Fitting a nanobody to the response regulator Spo0F

How does a binder cover a greasy patch of helix while also satisfying the charged side chains and exposed backbone beside it? That was the problem posed by this site on stage 0 sporulation protein F, or Spo0F, a two-component response regulator from Bacillaceae. Every structure and binding effect described here was computed, and none was measured at the bench.

The target sequence was: MKKILIVDDQYGIRVLLSELFKKEGYQTLQAANGMTAIELVKQECPDLVILDLKMPGMDGLEVFKNLKKLNEGVQVIFMTAYGELQLVQEFMKLGAITHFAKPFDIEEVCRTVKRVVPLDTKEMVRTK

The starting nanobody was: QVQLQESGGGLVQPGGSLRLSCAASGFTIRFYIMSWVRQAPGEGREWVSDIFVPTGVTFYADSVKGRFTIARDNVKNTLYLLMDSLKSDDTAVYYCARSRRITIGRMEYYDHWGQGTQVTVSS

Modelled complex:
Amino acid sequence: MKKILIVDDQYGIRVLLSELFKKEGYQTLQAANGMTAIELVKQECPDLVILDLKMPGMDGLEVFKNLKKLNEGVQVIFMTAYGELQLVQEFMKLGAITHFAKPFDIEEVCRTVKRVVPLDTKEMVRTK
Amino acid sequence: QVQLQESGGGLVQPGGSLRLSCAASGFTIRFYIMSWVRQAPGEGREWVSDIFVPTGVTFYADSVKGRFTIARDNVKNTLYLLMDSLKSDDTAVYYCARSRRITIGRMEYYDHWGQGTQVTVSS
């Protein structure tokens, strides 16, 4: 089962994304902050991390760098504010897969996650 | 042509109940966040509730939590607001709205709005 870690300080956003990805056939993990996210990457080795750049008391770039130190192969998608082009470019240089401007388009998020973390044929059928 | 049409408003006594409906056409609600928003006389719009229709997850403003229930019927393509224990400060025009964005209570991201239905709680 493919695992997605959702890192966002907003409980409602974590729940919405978690329930959406579970419906699509993924296992999900949630973290409200960067320290919990780092622990879960170490303990659970998720296939994808969706990381909010703008969380209180946390530098999203620093969190990403720590995740890469733990697992250079970890796949990360960032959630950004609109118009942060320089920051996006910096994350992409560091190996981020792609980014989303918040708020996410439901269809686009699902399509991108399926592209990055493909499900096998059996898992895809479970979403009917 | 995306359209949202509210109905079920009216005059009710304090402590009473109403069920609002929002009929959607031109799109299928099951792929969206559907919302209720209200506007009392002389005030700005106040978010009431969201439902993430794909999964059924719901959120409520603190002012209505425990009294209001958002629901949907995917077959009828209709959103509902069941309102219990109504109070005079629930008097407002109630609008349904749609978002394709994953947000909670962020009305600036609603891309379509209904015309509203009046709810009056008379004391």
């Amino acid at each position: 089962m493919k695992k997605i870690l959702i890192v966002d300080d907003q409980y409602g956003i974590r729940v919405l994304l978690s329930e959406l990805f579970k419906k699509e056939g993924y296992q999900t993990l949630q973290a409200a902050n960067g320290m919990t996210a780092i622990e879960l990457v170490k303990q659970e080795c998720p296939d994808l991390v969706i990381l909010d750049l703008k969380m209180p008391g946390m530098d999203g770039l620093e969190v990403f760098k720590n995740l890469k130190k733990l697992n250079e192969g970890v796949q990360v998608i960032f959630m950004t504010a609109y118009g942060e082009l320089q920051l996006v470019q910096e994350f992409m240089k560091l190996g981020a897969i792609t980014h989303f401007a918040k708020p996410f388009d439901i269809e686009e998020v699902c399509r991108t996650v399926k592209r990055v973390v493909p499900l096998d044929t059996k898992e895809m059928v479970r979403t009917k | 042509q995306v359209q949202l049409q509210e109905s079920g408003g009216g005059l009710v006594q304090p402590g009473g109940s109403l069920r609002l409906s929002c009929a959607a056409s031109g799109f299928t609600i099951r792929f969206y966040i559907m919302s209720w928003v209200r506007q009392a006389p002389g005030e700005g719009r106040e978010w009431v509730s969201d439902i993430f229709v794909p999964t059924g997850v719901t959120f409520y403003a603190d002012s209505v939590k425990g009294r209001f229930t958002i629901a949907r019927d995917n077959v009828k393509n209709t959103l509902y607001l069941l309102m219990d224990s109504l109070k005079s400060d629930d008097t407002a025009v109630y609008y349904c709205a749609r978002s394709r964005r994953i947000t909670i209570g962020r009305m600036e991201y609603y891309d379509h709005w209904g015309q509203g239905t009046q709810v009056t709680v008379s004391s």

Numbering ran sequentially along each chain, without an antibody scheme. The binder's CDR2 loop lay against the target helix spanning Gly12 to Glu24, while CDR3 touched both that helix and the target stretch from Pro103 to Ile106. Each design made one swap in the parent, meaning the best design up to that point.

The first design put asparagine in place of Arg100, a CDR3 residue that formed a salt bridge with target Asp105 and a backbone hydrogen bond with target Ile106. Predicted affinity was about unchanged. Asparagine kept the backbone bond and hydrogen-bonded to Asp105, suggesting that a neutral polar partner could serve this carboxylate. The parent stayed.

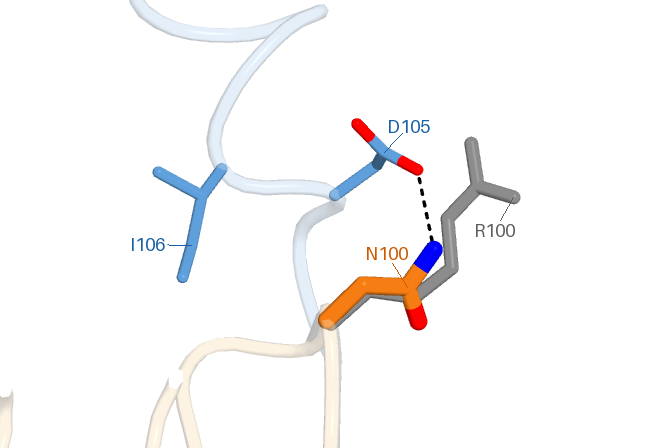
Asparagine (orange) in place of binder Arg100 (gray), with target Asp105 and Ile106 (blue). Throughout, dashed lines are the polar contacts of just the one model drawn; the text counts only contacts that most of the models share.

Next came valine in place of Ile102 in CDR3. The isoleucine nestled among target Leu16, Phe104 and Ile106, and its backbone hydrogen-bonded to that of Phe104. The predicted effect was neutral, and isoleucine was retained. Valine preserved all these contacts, so this hydrophobic hollow apparently tolerated a similar shape one carbon smaller.

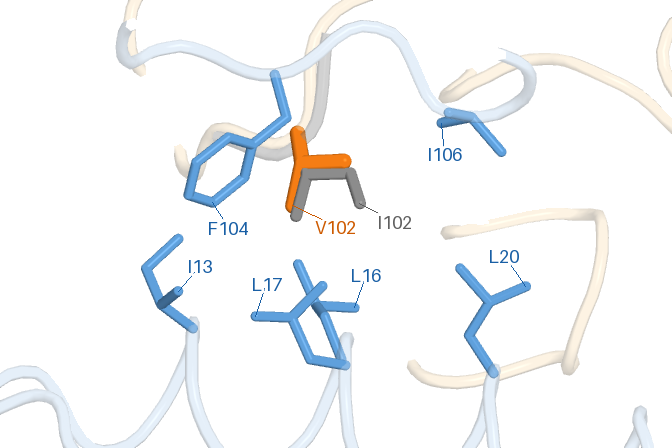
Valine in place of binder Ile102, among target Leu16, Phe104, Ile106 and their neighbours.

Another design put tyrosine in place of Arg100, the binder's partner for target Asp105 and Ile106. It came out far behind in the prediction, with no reliable bound arrangement. Tyrosine can donate a hydrogen bond, but its rigid, bulky ring may have kept the hydroxyl from meeting Asp105.

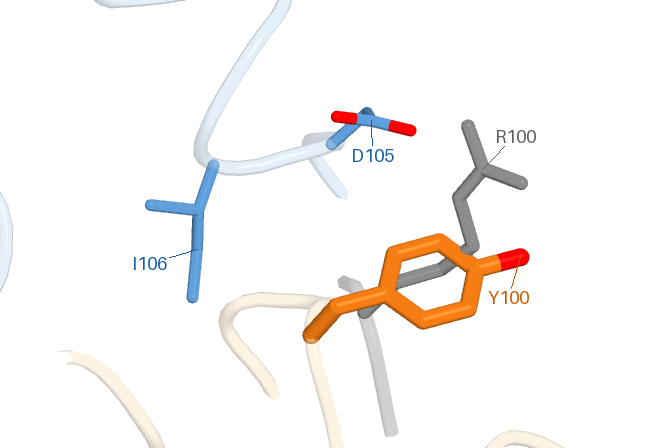
Tyrosine in place of binder Arg100, beside target Asp105 and Ile106.

Lysine in place of Arg100 again altered the binder's side of the salt bridge to target Asp105. This design came out roughly level with the parent in the prediction and was not adopted. Both the bridge and the backbone bond to target Ile106 survived, as seemed reasonable for another flexible, positively charged side chain.

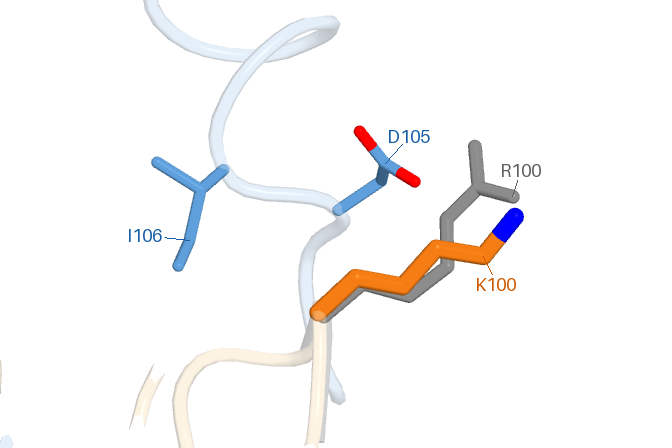
Lysine in place of binder Arg100, with target Asp105 and Ile106.

One step along CDR3, asparagine went in place of Arg101, which hydrogen-bonded to the backbone of target Pro103 and lay against Pro103 and Asp105. Predicted affinity fell. The binder's placement became uncertain, so the new contacts were unknown. Perhaps asparagine was too short to lie along the target loop and still reach its backbone.

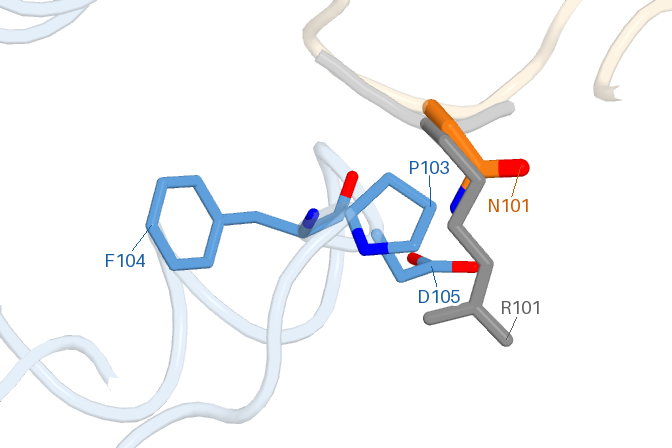
Asparagine in place of binder Arg101, near target Pro103, Phe104 and Asp105.

Over in CDR2, proline went in place of Phe52, whose ring rested on target Leu16, Leu20 and Ile106. The predicted effect was strongly negative, and no dependable complex emerged. Proline has little reach, restricts the backbone and lacks an amide hydrogen, so it may have both uncovered the hydrophobic patch and distorted the loop.

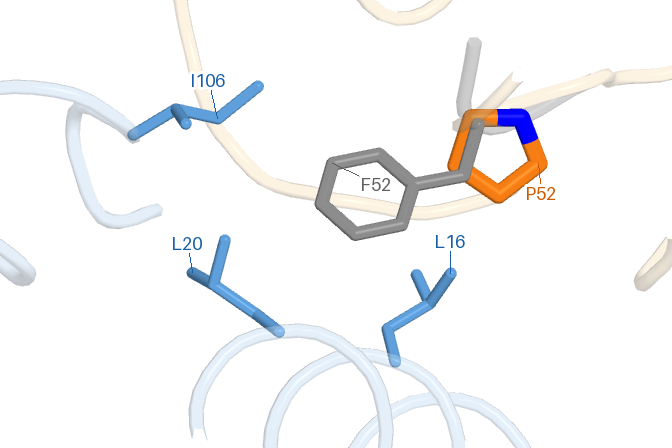
Proline in place of binder Phe52, overlaid on the parent's pose near target Leu16, Leu20 and Ile106.

The next design had valine in place of Arg100, the CDR3 residue bonded to target Asp105 and Ile106. Predicted affinity fell steeply, and the model could not settle on a binding geometry. Valine offers a carboxylate nothing to bond with. Taken together, the swaps here suggested a need for a well-placed hydrogen-bond donor, charged or neutral, without an aromatic ring or a branch next to the backbone.

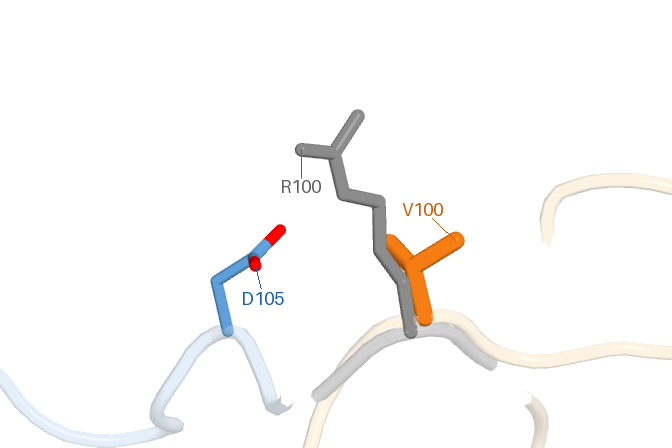
Valine in place of binder Arg100, beside target Asp105.

Phenylalanine was then tried in place of Ile102, where the binder reached between target Leu16, Phe104 and Ile106. The design came out behind in the prediction and gave no trustworthy picture of its contacts. Since valine had been tolerated, the likely trouble was size and shape: a broad, flat ring in a space suited to a compact aliphatic group.

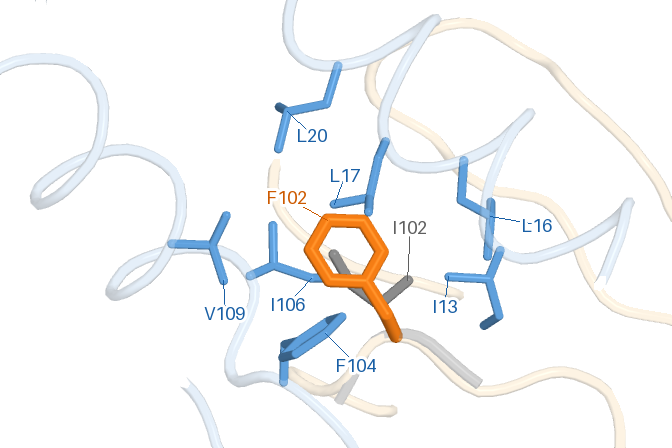
Phenylalanine in place of binder Ile102, surrounded by target residues including Leu16, Leu17, Phe104 and Ile106.

Farther along CDR3, isoleucine went in place of Tyr109, which leaned on target Pro103. There was a large fall in predicted affinity, and the bound position was left in doubt. Aromatic faces often stack well against proline rings, and a branched aliphatic chain probably could not reproduce that fit.

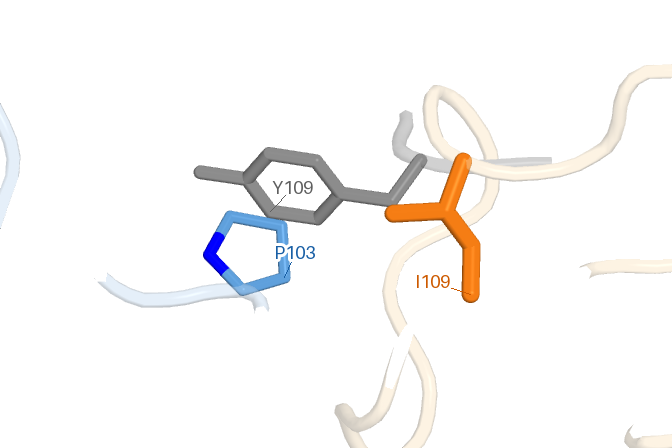
Isoleucine in place of binder Tyr109, next to target Pro103.

Phenylalanine in place of Val57 enlarged a CDR2 side chain that touched target Leu16 and Glu19. Predicted affinity held about steady, so valine stayed. The ring kept the contact with Glu19 and met target Val15 instead of Leu16, apparently trading one hydrophobic contact for another of similar worth.

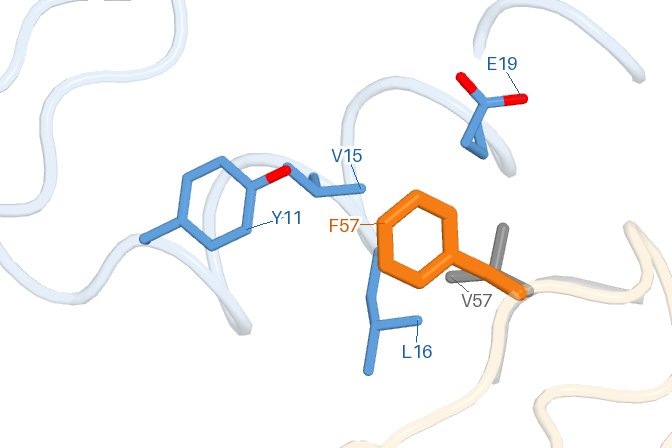
Phenylalanine in place of binder Val57, with target Tyr11, Val15, Leu16 and Glu19.

Then came valine in place of Phe52, the binder ring covering target Leu16, Leu20 and Ile106. In the prediction, this design came out far behind. It could not be placed on the target with confidence. Being hydrophobic was evidently not enough, and valine, like proline, may have been too short to reach the patch.

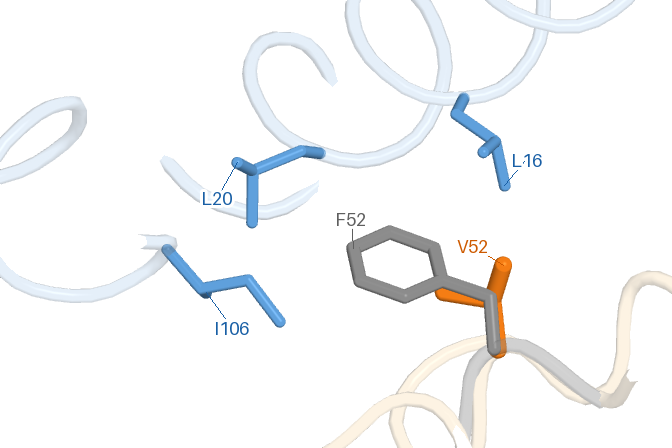
Valine in place of binder Phe52, laid onto the parent's pose beside target Leu16, Leu20 and Ile106.

In CDR1, tyrosine went in place of Ile33, which only grazed target Leu16 and Ile106. The predicted effect was negative, and the modelled complex was unreliable. A light contact need not mean spare room, and the larger ring may have crowded the target or the neighbouring binder loops.

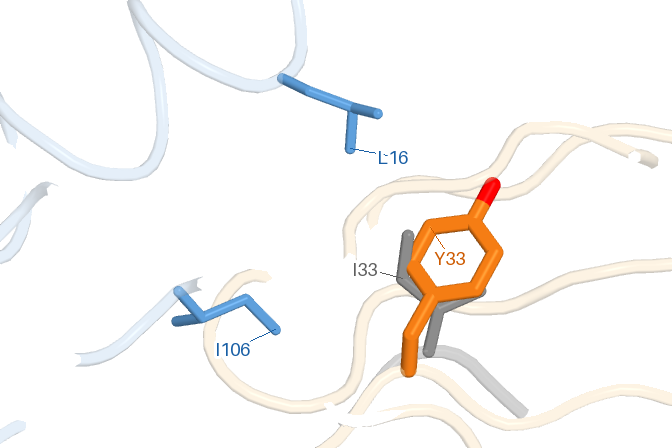
Tyrosine in place of binder Ile33, near target Leu16 and Ile106.

With the starting nanobody still the parent, leucine went in place of Phe52, opposite target Leu16, Leu20 and Ile106. Predicted affinity rose, and this design became the parent. Leucine kept only the contact with Leu16, and binder Val57 lost its own contact with that residue, so the contacts did not explain the gain. One possibility was that leucine reached farther than valine or proline while fitting more easily than phenylalanine.

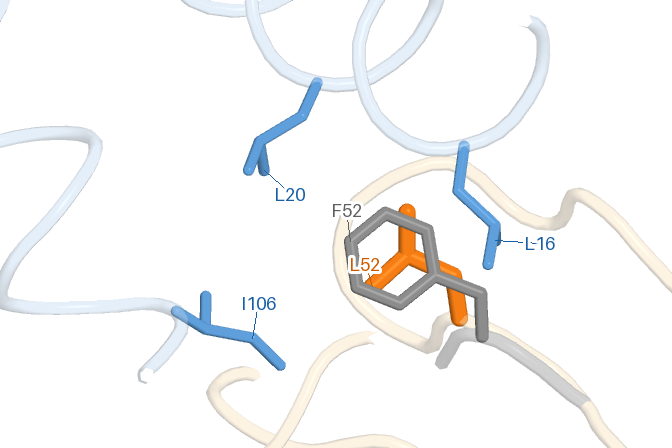
Leucine in place of binder Phe52, with target Leu16, Leu20 and Ile106.

On the Leu52 parent, tyrosine went in place of Ser99, a residue near the base of CDR3 that just brushed target Ile106. Predicted affinity fell sharply, leaving no credible bound structure. The serine probably occupied a tight space, where a large ring would displace the adjoining residues that bonded to the target's backbone.

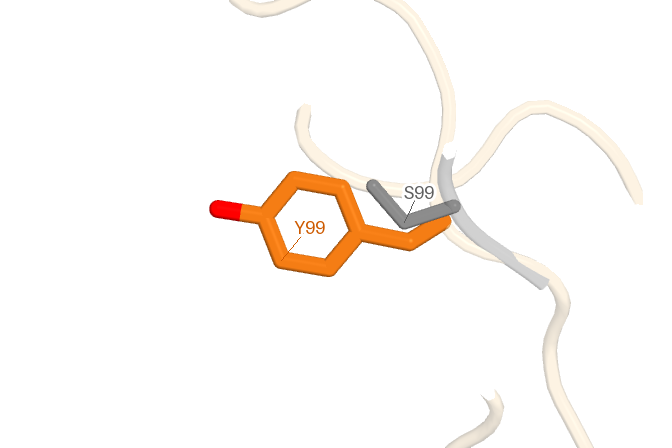
Tyrosine in place of binder Ser99, overlaid on the parent's pose, with no target residue near enough to draw.

Threonine in place of Ser99 changed the same binder position, with its glancing approach to target Ile106. This design came out ahead in the prediction and was carried forward. Threonine itself made no lasting contact with the target, but binder Ile33 now pressed on target Leu16, and binder Arg100 gained a salt bridge to target Glu107. Meanwhile, binder Thr55, Arg101 and Thr103 lost their packing against target Lys23, Asp105 and Pro103, respectively. The benefit was probably indirect, with an added methyl group adjusting the loop in a space too small for a ring.

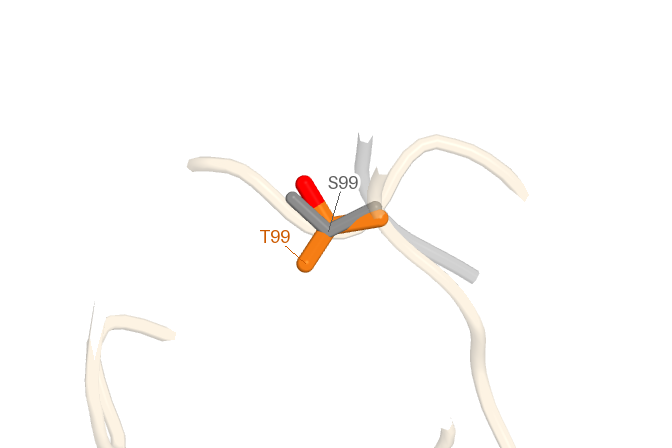
Threonine in place of binder Ser99, with no target residue close enough to show.

The parent now carried Leu52 and Thr99. Phenylalanine went in place of its Ile104, a CDR3 residue seated against target Gly12 and Leu16. The predicted effect was large and negative, and the new contacts could not be established. Glycine leaves a shallow dip in a helix surface, which plausibly accommodated isoleucine better than a long, rigid ring.

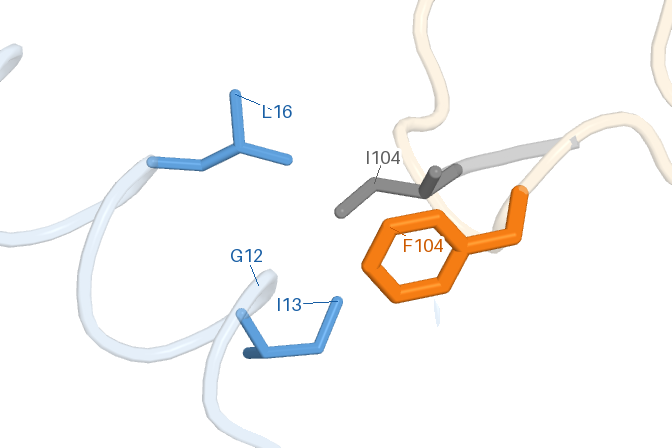
Phenylalanine in place of binder Ile104, by target Gly12, Ile13 and Leu16.

On the same parent, arginine went in place of Pro54, a CDR2 residue that scarcely reached target Lys23. Predicted affinity rose, and the swap was kept. Arginine lay along target Leu20 and Lys23 and formed salt bridges with target Glu24 and Glu107. Binder Thr55 regained its contact with Lys23, while binder Arg100 gave up its bridge to Glu107. Arginine seemed to suit this border because its hydrocarbon stem could cross a greasy surface and deliver a positive charge to the acids beyond.

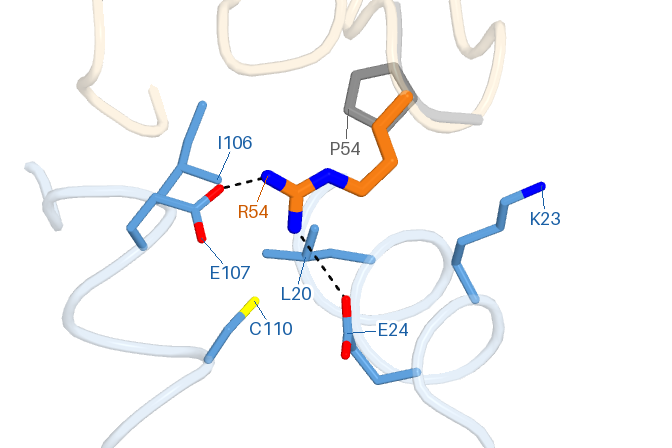
Arginine in place of binder Pro54, with target residues including Leu20, Lys23, Glu24 and Glu107.

That design was the best overall. With leucine in place of Phe52, arginine in place of Pro54 and threonine in place of Ser99, it came out far ahead of the start in the prediction, and its interface was modelled with confidence.

Its sequence was: QVQLQESGGGLVQPGGSLRLSCAASGFTIRFYIMSWVRQAPGEGREWVSDILVRTGVTFYADSVKGRFTIARDNVKNTLYLLMDSLKSDDTAVYYCARTRRITIGRMEYYDHWGQGTQVTVSS

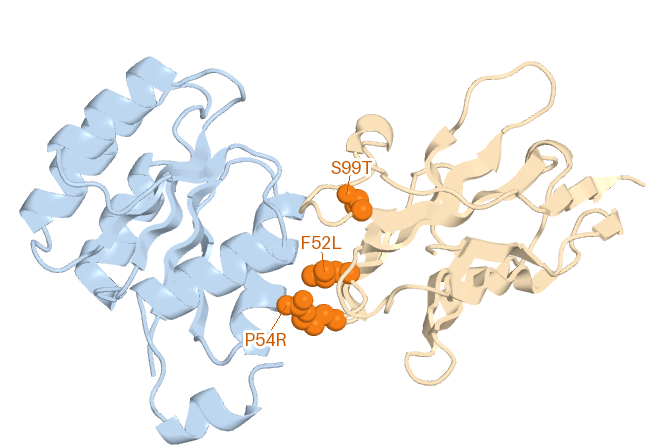
The whole final complex, with the target pale blue, the binder pale orange and binder Leu52, Arg54 and Thr99 as orange spheres.

So what did this target want from a binder? Around target Leu16, the predictions favored hydrophobic side chains of well-matched size: leucine at binder position 52, isoleucine or valine at 102, and isoleucine at 33 and 104. Binder Phe59 and Thr55, never varied, covered more of the same helix, while position 57 accepted either valine or phenylalanine.

Along the target loop, the predictions favored keeping the backbone hydrogen bonds from binder positions 100 and 102 to target Ile106 and Phe104. They also favored arginine, lysine or asparagine at binder position 100 to meet target Asp105, with binder Arg101 and Tyr109 against target Pro103 and a small threonine at 99 in support. At the rim, they favored arginine at binder position 54 to reach target Glu24 and Glu107. Binder Arg30 also hydrogen-bonded to the backbone of target Lys128, though its contribution went untested.

The swaps to avoid, according to these predictions, were aromatic rings at binder positions 33, 99, 100, 102 and 104, proline or valine at 52, valine at 100, asparagine at 101 and isoleucine at 109. Overall, they favored a snug, largely aliphatic centre bordered by polar side chains able to reach the target's acids and backbone.